# Reading substitutions in a minibinder for an Asgard phosphatase-domain protein

The starting design is a helical minibinder of 71 residues, rich in glutamate and arginine, with no settled position on its target. That target is a phosphotyrosine protein phosphatase I domain-containing protein from the Asgard archaea. All structures and changes in binding described here are computed, not measured.

Target sequence: MRRVLFLCTGNSARSQMAEALLKHLGGTEYEVRSAGTKPQTHVNPFAIEVLKERGVPTEGLYPKLVNDFVNQEFDLVVTVCDSARQVCPHFPNAKQMEHWSLEDPAAFEGAYDEILFTFRETLEDIEGKIRNRILN

Starting binder: GEEELRERLREEMREEVRERLREYFERQREEGKPPEQEDTFELLEEINREYPELDWDDVEEVMMEVLRELR

This is the structural model for those sequences.
């Protein structure tokens, strides 16, 4: 079983979509968590919507504080936003670390359909990274 | 019975939330401003505090229903 942690600032969009998608695609071979340095109170509703569109389970997703994980061992820690690299504490116990520079779909301003399109594109980018860098 | 009354009250609260969210998004459209995601989030948190009998999933669902109606 591989333990994977996705890190973001808010832990409401990118890192949540990554957690949910790897749980779904990787199955019982993976223990997947996500956290943030300044977690939001709830998962972004557009993140939930696009995960549901893809048939990815969303039950139990919630924003978590990175401090709850700093003393745990992970096989892989992935930072998914540029600001998380700057403000997140270093994880000295991680066996491997990666950085995925993903655009923040939660920062996009536009009509409802444009927001959903942006979240769908982000989810597709995450899927590609998961398949090429984790599930390979 | 009491269960039936609770369900009716919950539906009434959902309808109040729906009307409030519809007014919010219609106002934004009339003002020519696309909704900012952060401001929408703050509104959902305010609604969730005002209607503690509705959980976050209820409030979120109602918002998505309104957005589908208005597109």
């Amino acid at each position: 079983m591989r333990r994977v942690l996705f890190l973001c600032t808010g832990n409401s969009a990118r890192s949540q979509m990554a957690e949910a998608l790897l749980k779904h695609l990787g199955g019982t071979e993976y223990e997947v968590r996500s956290a943030g340095t300044k977690p939001q109170t709830h998962v972004n509703p557009f993140a939930i919507e696009v995960l549901k569109e893809r048939g990815v389970p969303t039950e139990g997703l919630y924003p978590k504080l990175v401090n709850d994980f700093v003393n745990q061992e992970f096989d892989l820690v992935v930072t998914v936003c540029d600001s998380a690299r700057q403000v997140c504490p270093h994880f000295p116990n991680a066996k491997q670390m990666e950085h995925w520079s993903l655009e923040d779909p939660a920062a996009f301003e536009g009509a409802y359909d444009e927001i959903l399109f942006t979240f769908r594109e982000t989810l597709e980018d995450i899927e590609g990274k998961i398949r090429n860098r984790i599930l390979n | 019975g009491e269960e039936e009354l609770r369900e009716r009250l919950r539906e009434e609260m959902r309808e109040e939330v729906r009307e409030r969210l519809r007014e919010y998004f219609e106002r934004q459209r009339e003002e020519g401003k696309p909704p900012e995601q952060e401001d929408t989030f703050e509104l959902l948190e305010e609604i969730n505090r005002e209607y503690p009998e509705l959980d976050w999933d209820d409030v979120e669902e109602v918002m998505m229903e309104v957005l589908r109606e208005l597109r």

Every substitution is in the binder. Each mutant is built from and compared with the reference, the best design up to that point.

## 1. E45T and L67W

What is the predicted verdict on E45T in helix 2 with L67W in helix 3: a help, a hindrance or neither?

Result: A hindrance. The mutant loses a negative charge and gains a bulky ring, but neither it nor the reference docks reliably, so contacts cannot explain the decline.

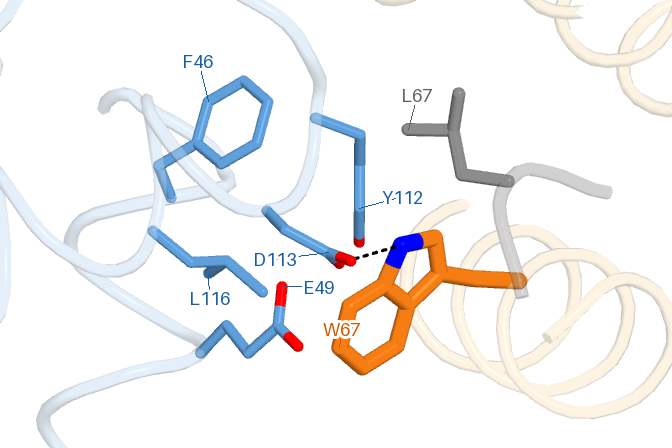
Binder substitution L67W with target F46, E49, Y112, D113 and L116, showing the old side chain in gray, the new one in orange and target residues in blue. The close-ups each come from a single predicted structure, whose polar contacts are dashed; the discussion ignores those that don't recur across predictions.

## 2. E45V, M63E and R71Q

How is binding expected to respond to E45V in helix 2, M63E in helix 3 and R71Q at the C-terminus?

Result: Predicted binding is reduced. Charge is redistributed and a hydrophobic methionine is lost, but the placement remains uncertain and the cause unclear.

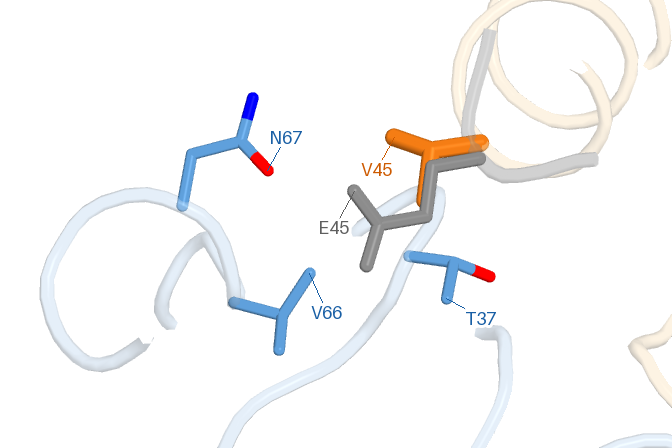
E45V with target T37, V66 and N67, the old binder laid onto the new pose.

## 3. E36Q, E60D and L67Y

Do E36Q in the loop before helix 2, and E60D and L67Y in helix 3, leave predicted binding unchanged?

Result: Yes, roughly, although the mutant does find a definite position. Q36 rests against target E109, D60 hydrogen-bonds to target H42 and touches P45, and Y67 lies against target F46, Y112 and I115. These contacts bring no overall gain, and the starting design remains the reference.

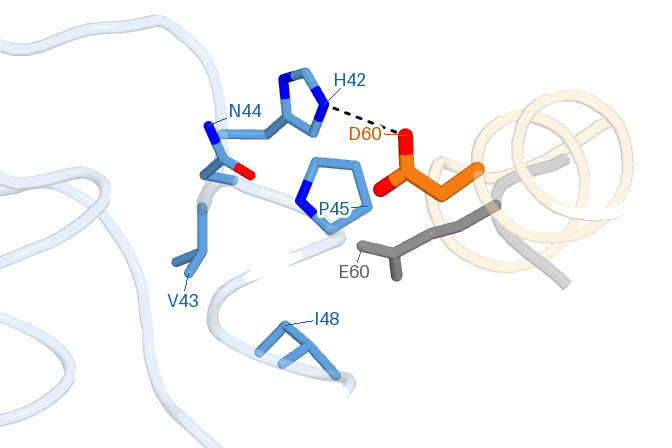
E60D with target H42, V43, N44, P45 and I48.

## 4. W56F

Is W56F, in helix 3, predicted to hurt or help binding?

Result: It hurts. Phenylalanine is smaller than tryptophan and lacks its ring NH, but with neither design placed reliably, no particular contact can be blamed.

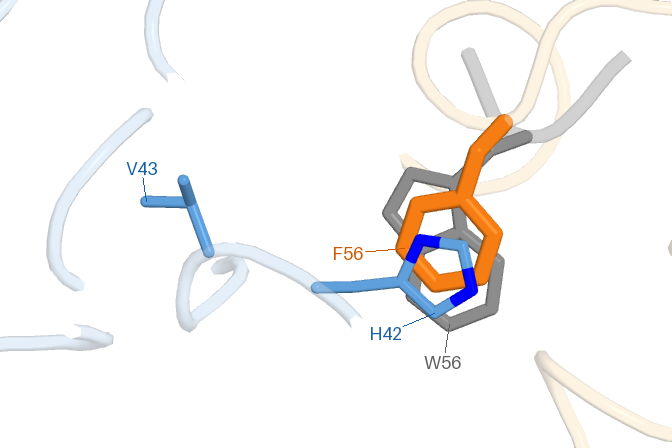
W56F with target H42 and V43.

## 5. F41H and R71W

Are F41H in helix 2 and the terminal R71W a help, a hindrance or neither?

Result: A predicted hindrance. One ring becomes more polar and a positive charge gives way to an aromatic group. There is still no dependable interface to interpret.

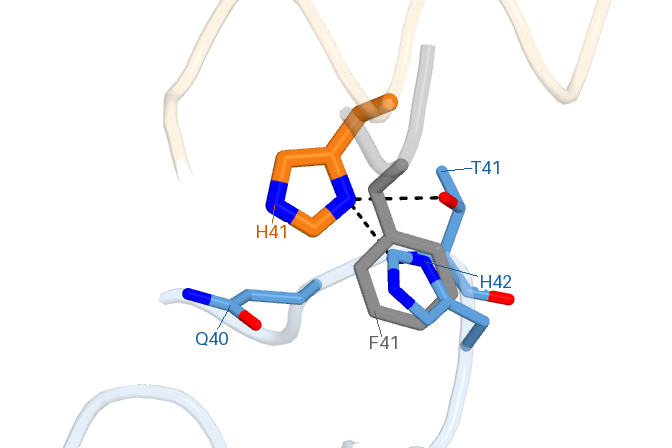
F41H with target Q40, T41 and H42, the old binder laid onto the new pose.

## 6. P34I and E45D

What is the computed consequence of P34I in the loop with E45D in helix 2?

Result: Weaker predicted binding. The loop loses a rigid proline and the acid at 45 is shortened. The binder stays unsettled, leaving the loss unexplained.

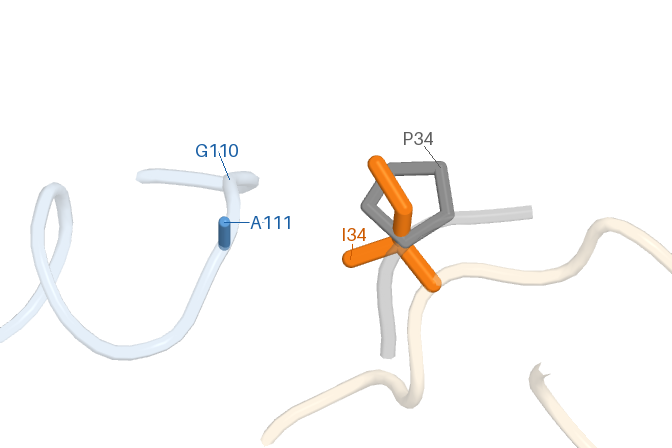
P34I with target G110 and A111.

## 7. Q37R, L44I and E45K

Does predicted binding stay the same with Q37R, L44I and E45K, all in helix 2?

Result: No, it goes down. The helix becomes more positive and gains a β-branched residue, but again no trustworthy placement shows which substitution matters.

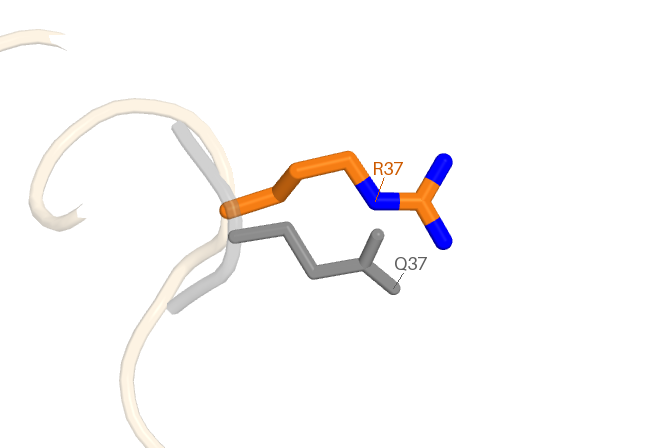
Q37R, the old binder laid onto the new pose, with no target residue near enough to be drawn.

## 8. P35I

Does the loop substitution P35I hurt or help predicted binding?

Result: It helps greatly, and this mutant becomes the reference. The previously unplaced binder now docks, with I35 making a backbone-to-backbone hydrogen bond to target G110 and nestling against target Y112 and I115.

Proline has no backbone NH to donate and restricts the shape of a loop. Isoleucine probably both frees the backbone to pair with the target's loop and supplies a hydrophobic side chain that fits the neighbouring helix.

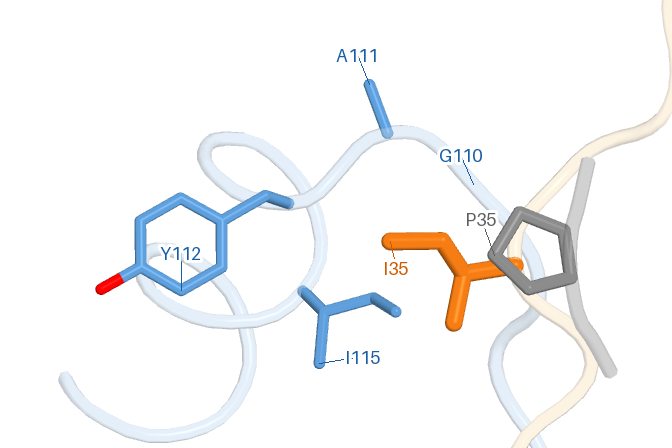
P35I with target G110, A111, Y112 and I115.

## 9. Q37E, E60R and L67F

What is the predicted verdict on Q37E in helix 2 together with E60R and L67F in helix 3?

Result: A severe hindrance. In the reference, Q37 hydrogen-bonds to target N44 and the backbone of P105 and F108, surrounded by target F46, A106, I115 and F119. E37 keeps the N44 bond but otherwise bonds to target S12 and touches F108. Glutamate cannot donate hydrogen bonds as an amide does, and its charge plausibly suits this hydrophobic pocket poorly.

R60 retains contact with target P45 and I48 and gains a salt bridge to E49, but approaches the like-charged K52. F67 adds target F108 and I115 to leucine's partners, F46 and Y112. The binder shifts, and I35 loses its bond to target G110. No single substitution can be assigned the blame.

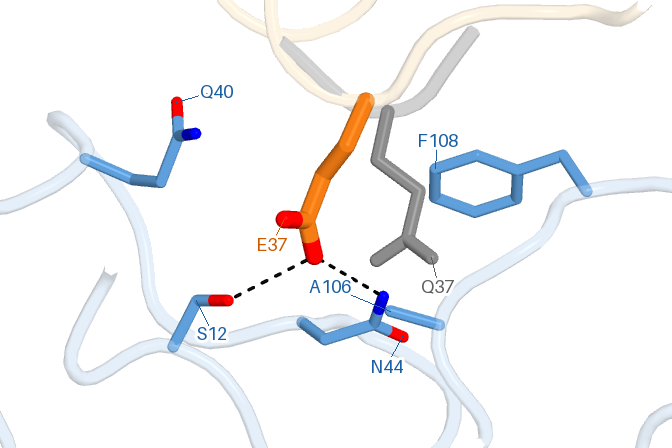
Q37E with target S12, Q40, N44, A106 and F108, the old binder laid onto the new pose.

## 10. F41M, W56F and M64I

How is binding expected to respond to F41M in helix 2 with W56F and M64I in helix 3?

Result: Predicted binding is essentially unaltered, so the reference stays. M41 keeps target P45 but loses H42, F56 touches H42 as tryptophan did, and I64 keeps target F46 and E49 but loses P45. Elsewhere, binder M63 gains contact with target F46. The three effects may be small or may cancel.

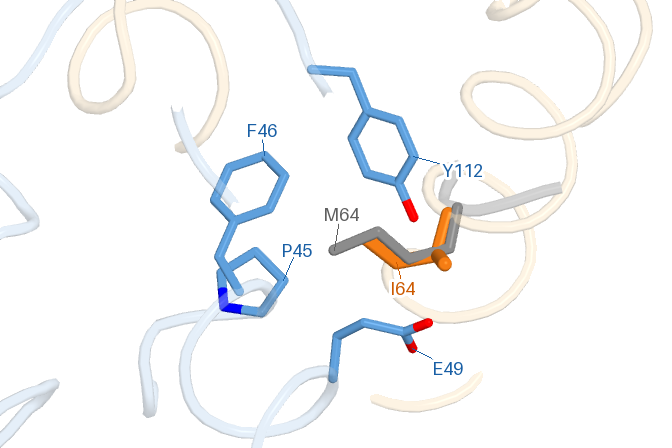
M64I with target P45, F46, E49 and Y112.

## 11. I35D

Does I35D, in the loop, leave predicted binding unchanged?

Result: No, it falls sharply. Where I35 bonded to target G110 and touched Y112 and I115, the mutant has no reliable placement at all. Aspartate also has a backbone NH, so that alone is evidently insufficient. A short, charged side chain probably cannot replace the hydrophobic contact.

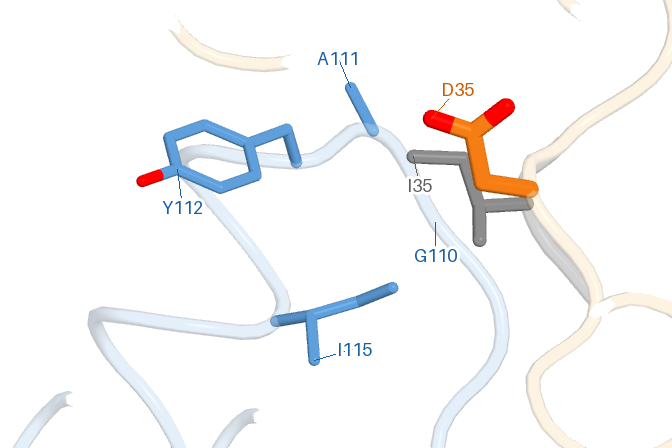
I35D with target G110, A111, Y112 and I115.

## 12. W56F

With I35 in the reference, is W56F predicted to hurt or help?

Result: It hurts. Either ring touches target H42, but binder E60 loses contact with target I48, and binder L67 with target F46. The larger ring may help seat helix 3. That fits mutant 4 and suggests that the accompanying substitutions in mutant 10 offset a cost.

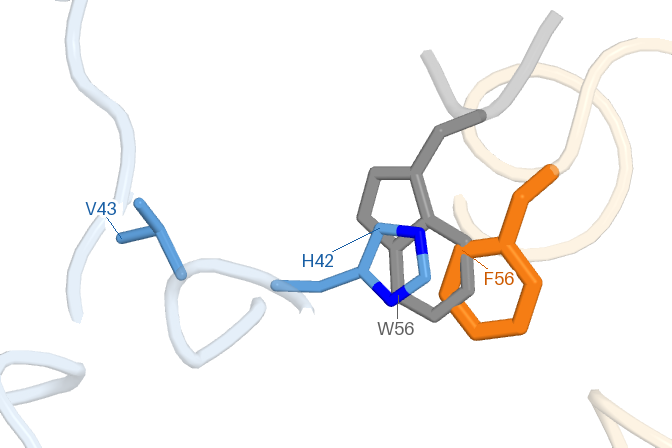
W56F with target H42 and V43.

## 13. E36K, E42L and M64I

Are E36K in the loop, E42L in helix 2 and M64I in helix 3 a help, a hindrance or neither?

Result: A predicted help, and all three enter the reference. E36 sat close to the like-charged target E109, and K36 keeps the contact without the repulsion. Position 42 has no consistent target contact before or after. I64 keeps target F46 and E49 while giving up P45. Relief of repulsion is a plausible explanation, but E36K is not tested alone.

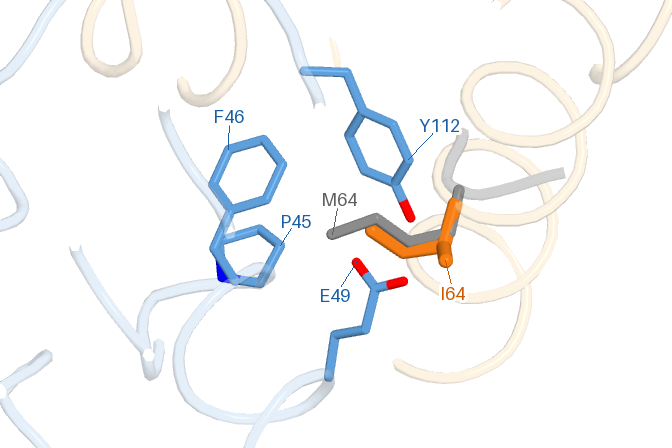
M64I with target P45, F46, E49 and Y112.

## 14. Q37R and R71E

What is the computed consequence of Q37R in helix 2 with the terminal R71E?

Result: Much weaker predicted binding, with no dependable docking. Arginine is probably too long and too charged for the pocket where Q37 bonds to target N44, P105 and F108. R71 lay against target Y112 and formed a salt bridge with D113, which glutamate would repel. Either substitution, or both, could be responsible.

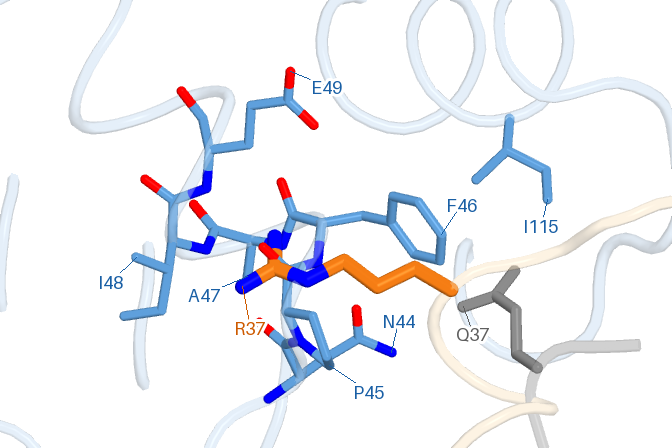
Q37R with target N44, P45, F46, E49 and I115, the mutant laid onto the earlier design's pose.

## 15. I35V

Does predicted binding stay the same with I35V in the loop?

Result: No, it drops steeply. V35 preserves the backbone bond to target G110 and the contact with I115, but no longer reaches Y112. Valine is just one carbon smaller, so taken with proline and aspartate, it suggests that this site needs hydrophobic reach as well as backbone pairing.

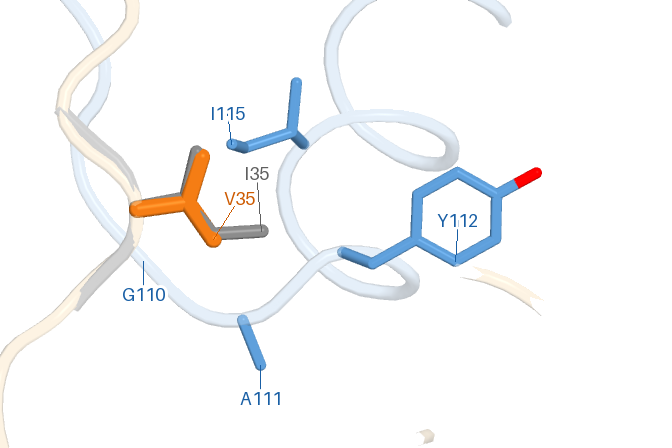
I35V with target G110, A111, Y112 and I115.

## 16. E45K

Is E45K, in helix 2, expected to hurt or help binding?

Result: Neither, and it is not kept. E45 hydrogen-bonds to target T41, whereas K45 only grazes it. Tolerance of a charge reversal suggests that this bond contributes little.

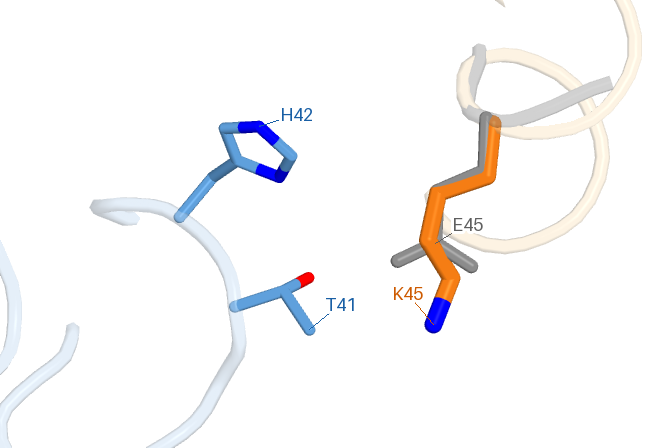
E45K with target T41 and H42.

## 17. I64K

What is the predicted verdict on I64K in helix 3?

Result: A hindrance. I64 touches target F46 and E49. K64 stays beside E49, touches target P45 and hydrogen-bonds to its backbone, but loses F46. Both methionine and isoleucine reach that ring, so hydrophobic contact there appears to be worth more than the new polar bond.

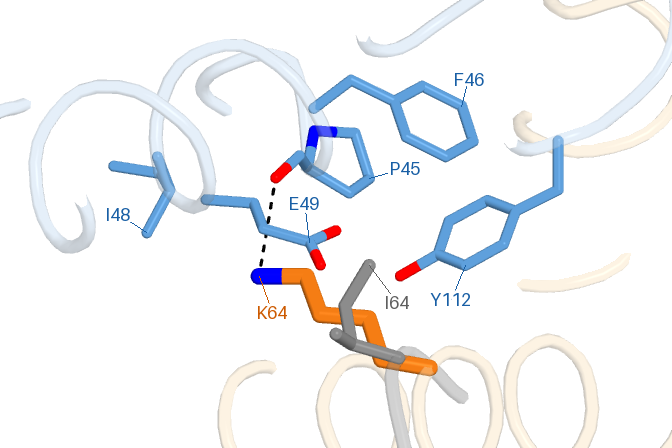
I64K with target P45, F46, I48, E49 and Y112.

## 18. F41M and E60G

How is binding expected to respond to F41M in helix 2 with E60G in helix 3?

Result: Predicted binding is enhanced, and both substitutions are kept. M41 adds target N44 to phenylalanine's partners, H42 and P45. G60 only brushes target P45, where glutamate touched both P45 and I48.

Binder W56 now reaches target P45 and hydrogen-bonds to the backbone of V43, and binder M63 gains target F46, while the bond from binder E45 to target T41 is lost. A flexible methionine and the space freed by glycine may let the helices settle more snugly, though their contributions cannot be separated.

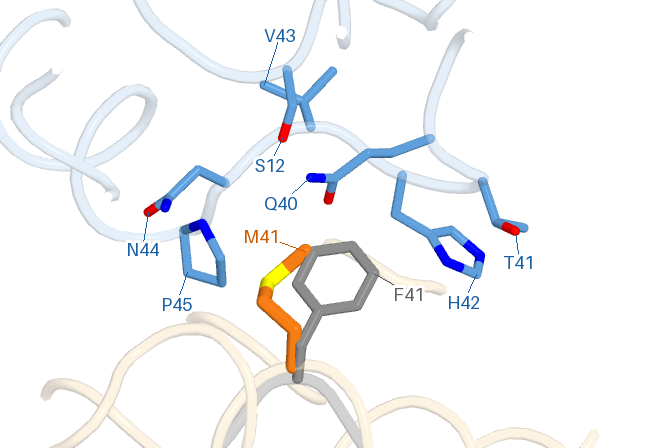
F41M with target Q40, T41, H42, V43, N44 and P45.

## What this target wants from a binder

The best design is mutant 18, carrying P35I, E36K, F41M, E42L, E60G and M64I. It has a confidently modelled interface and is predicted to bind far better than the start.

Final binder: GEEELRERLREEMREEVRERLREYFERQREEGKPIKQEDTMLLLEEINREYPELDWDDVGEVMIEVLRELR

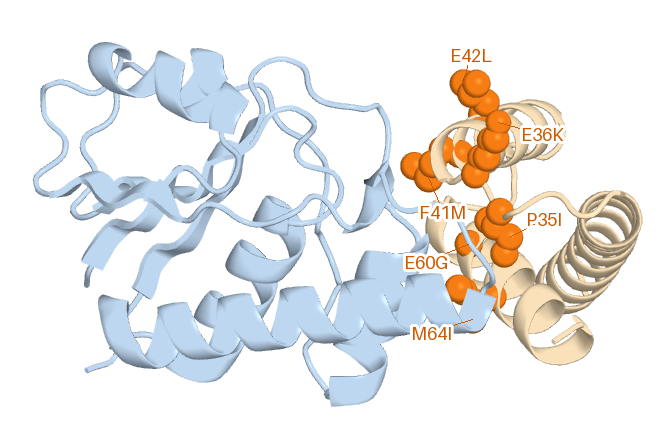
The whole final complex, with the target pale blue, the binder pale orange and side chains that differ from the start as orange spheres.

The predictions most clearly favor isoleucine at binder position 35, pairing its backbone with target G110 and reaching Y112 and I115. Beside it, they favor keeping Q37, a neutral amide that bonds to target N44 and the backbone of P105 and F108 within a hydrophobic pocket. Binder P34 and K36 lie against target E109, where avoiding an acid at 36 seems sensible.

Across target H42 to F46, the predictions favor tryptophan at binder position 56 and hydrophobic side chains at 63, 64 and 67. M41 and G60 are favored as a pair. In the modelled interface, binder R68 and R71 form salt bridges with target E49 and D113 respectively, and both contact Y112, which argues for keeping them positive.

The predictions disfavor proline, valine or aspartate at binder position 35, phenylalanine at 56 and lysine at 64. They also caution against a charge at 37 or an acid at 71, though that evidence comes only from combined substitutions.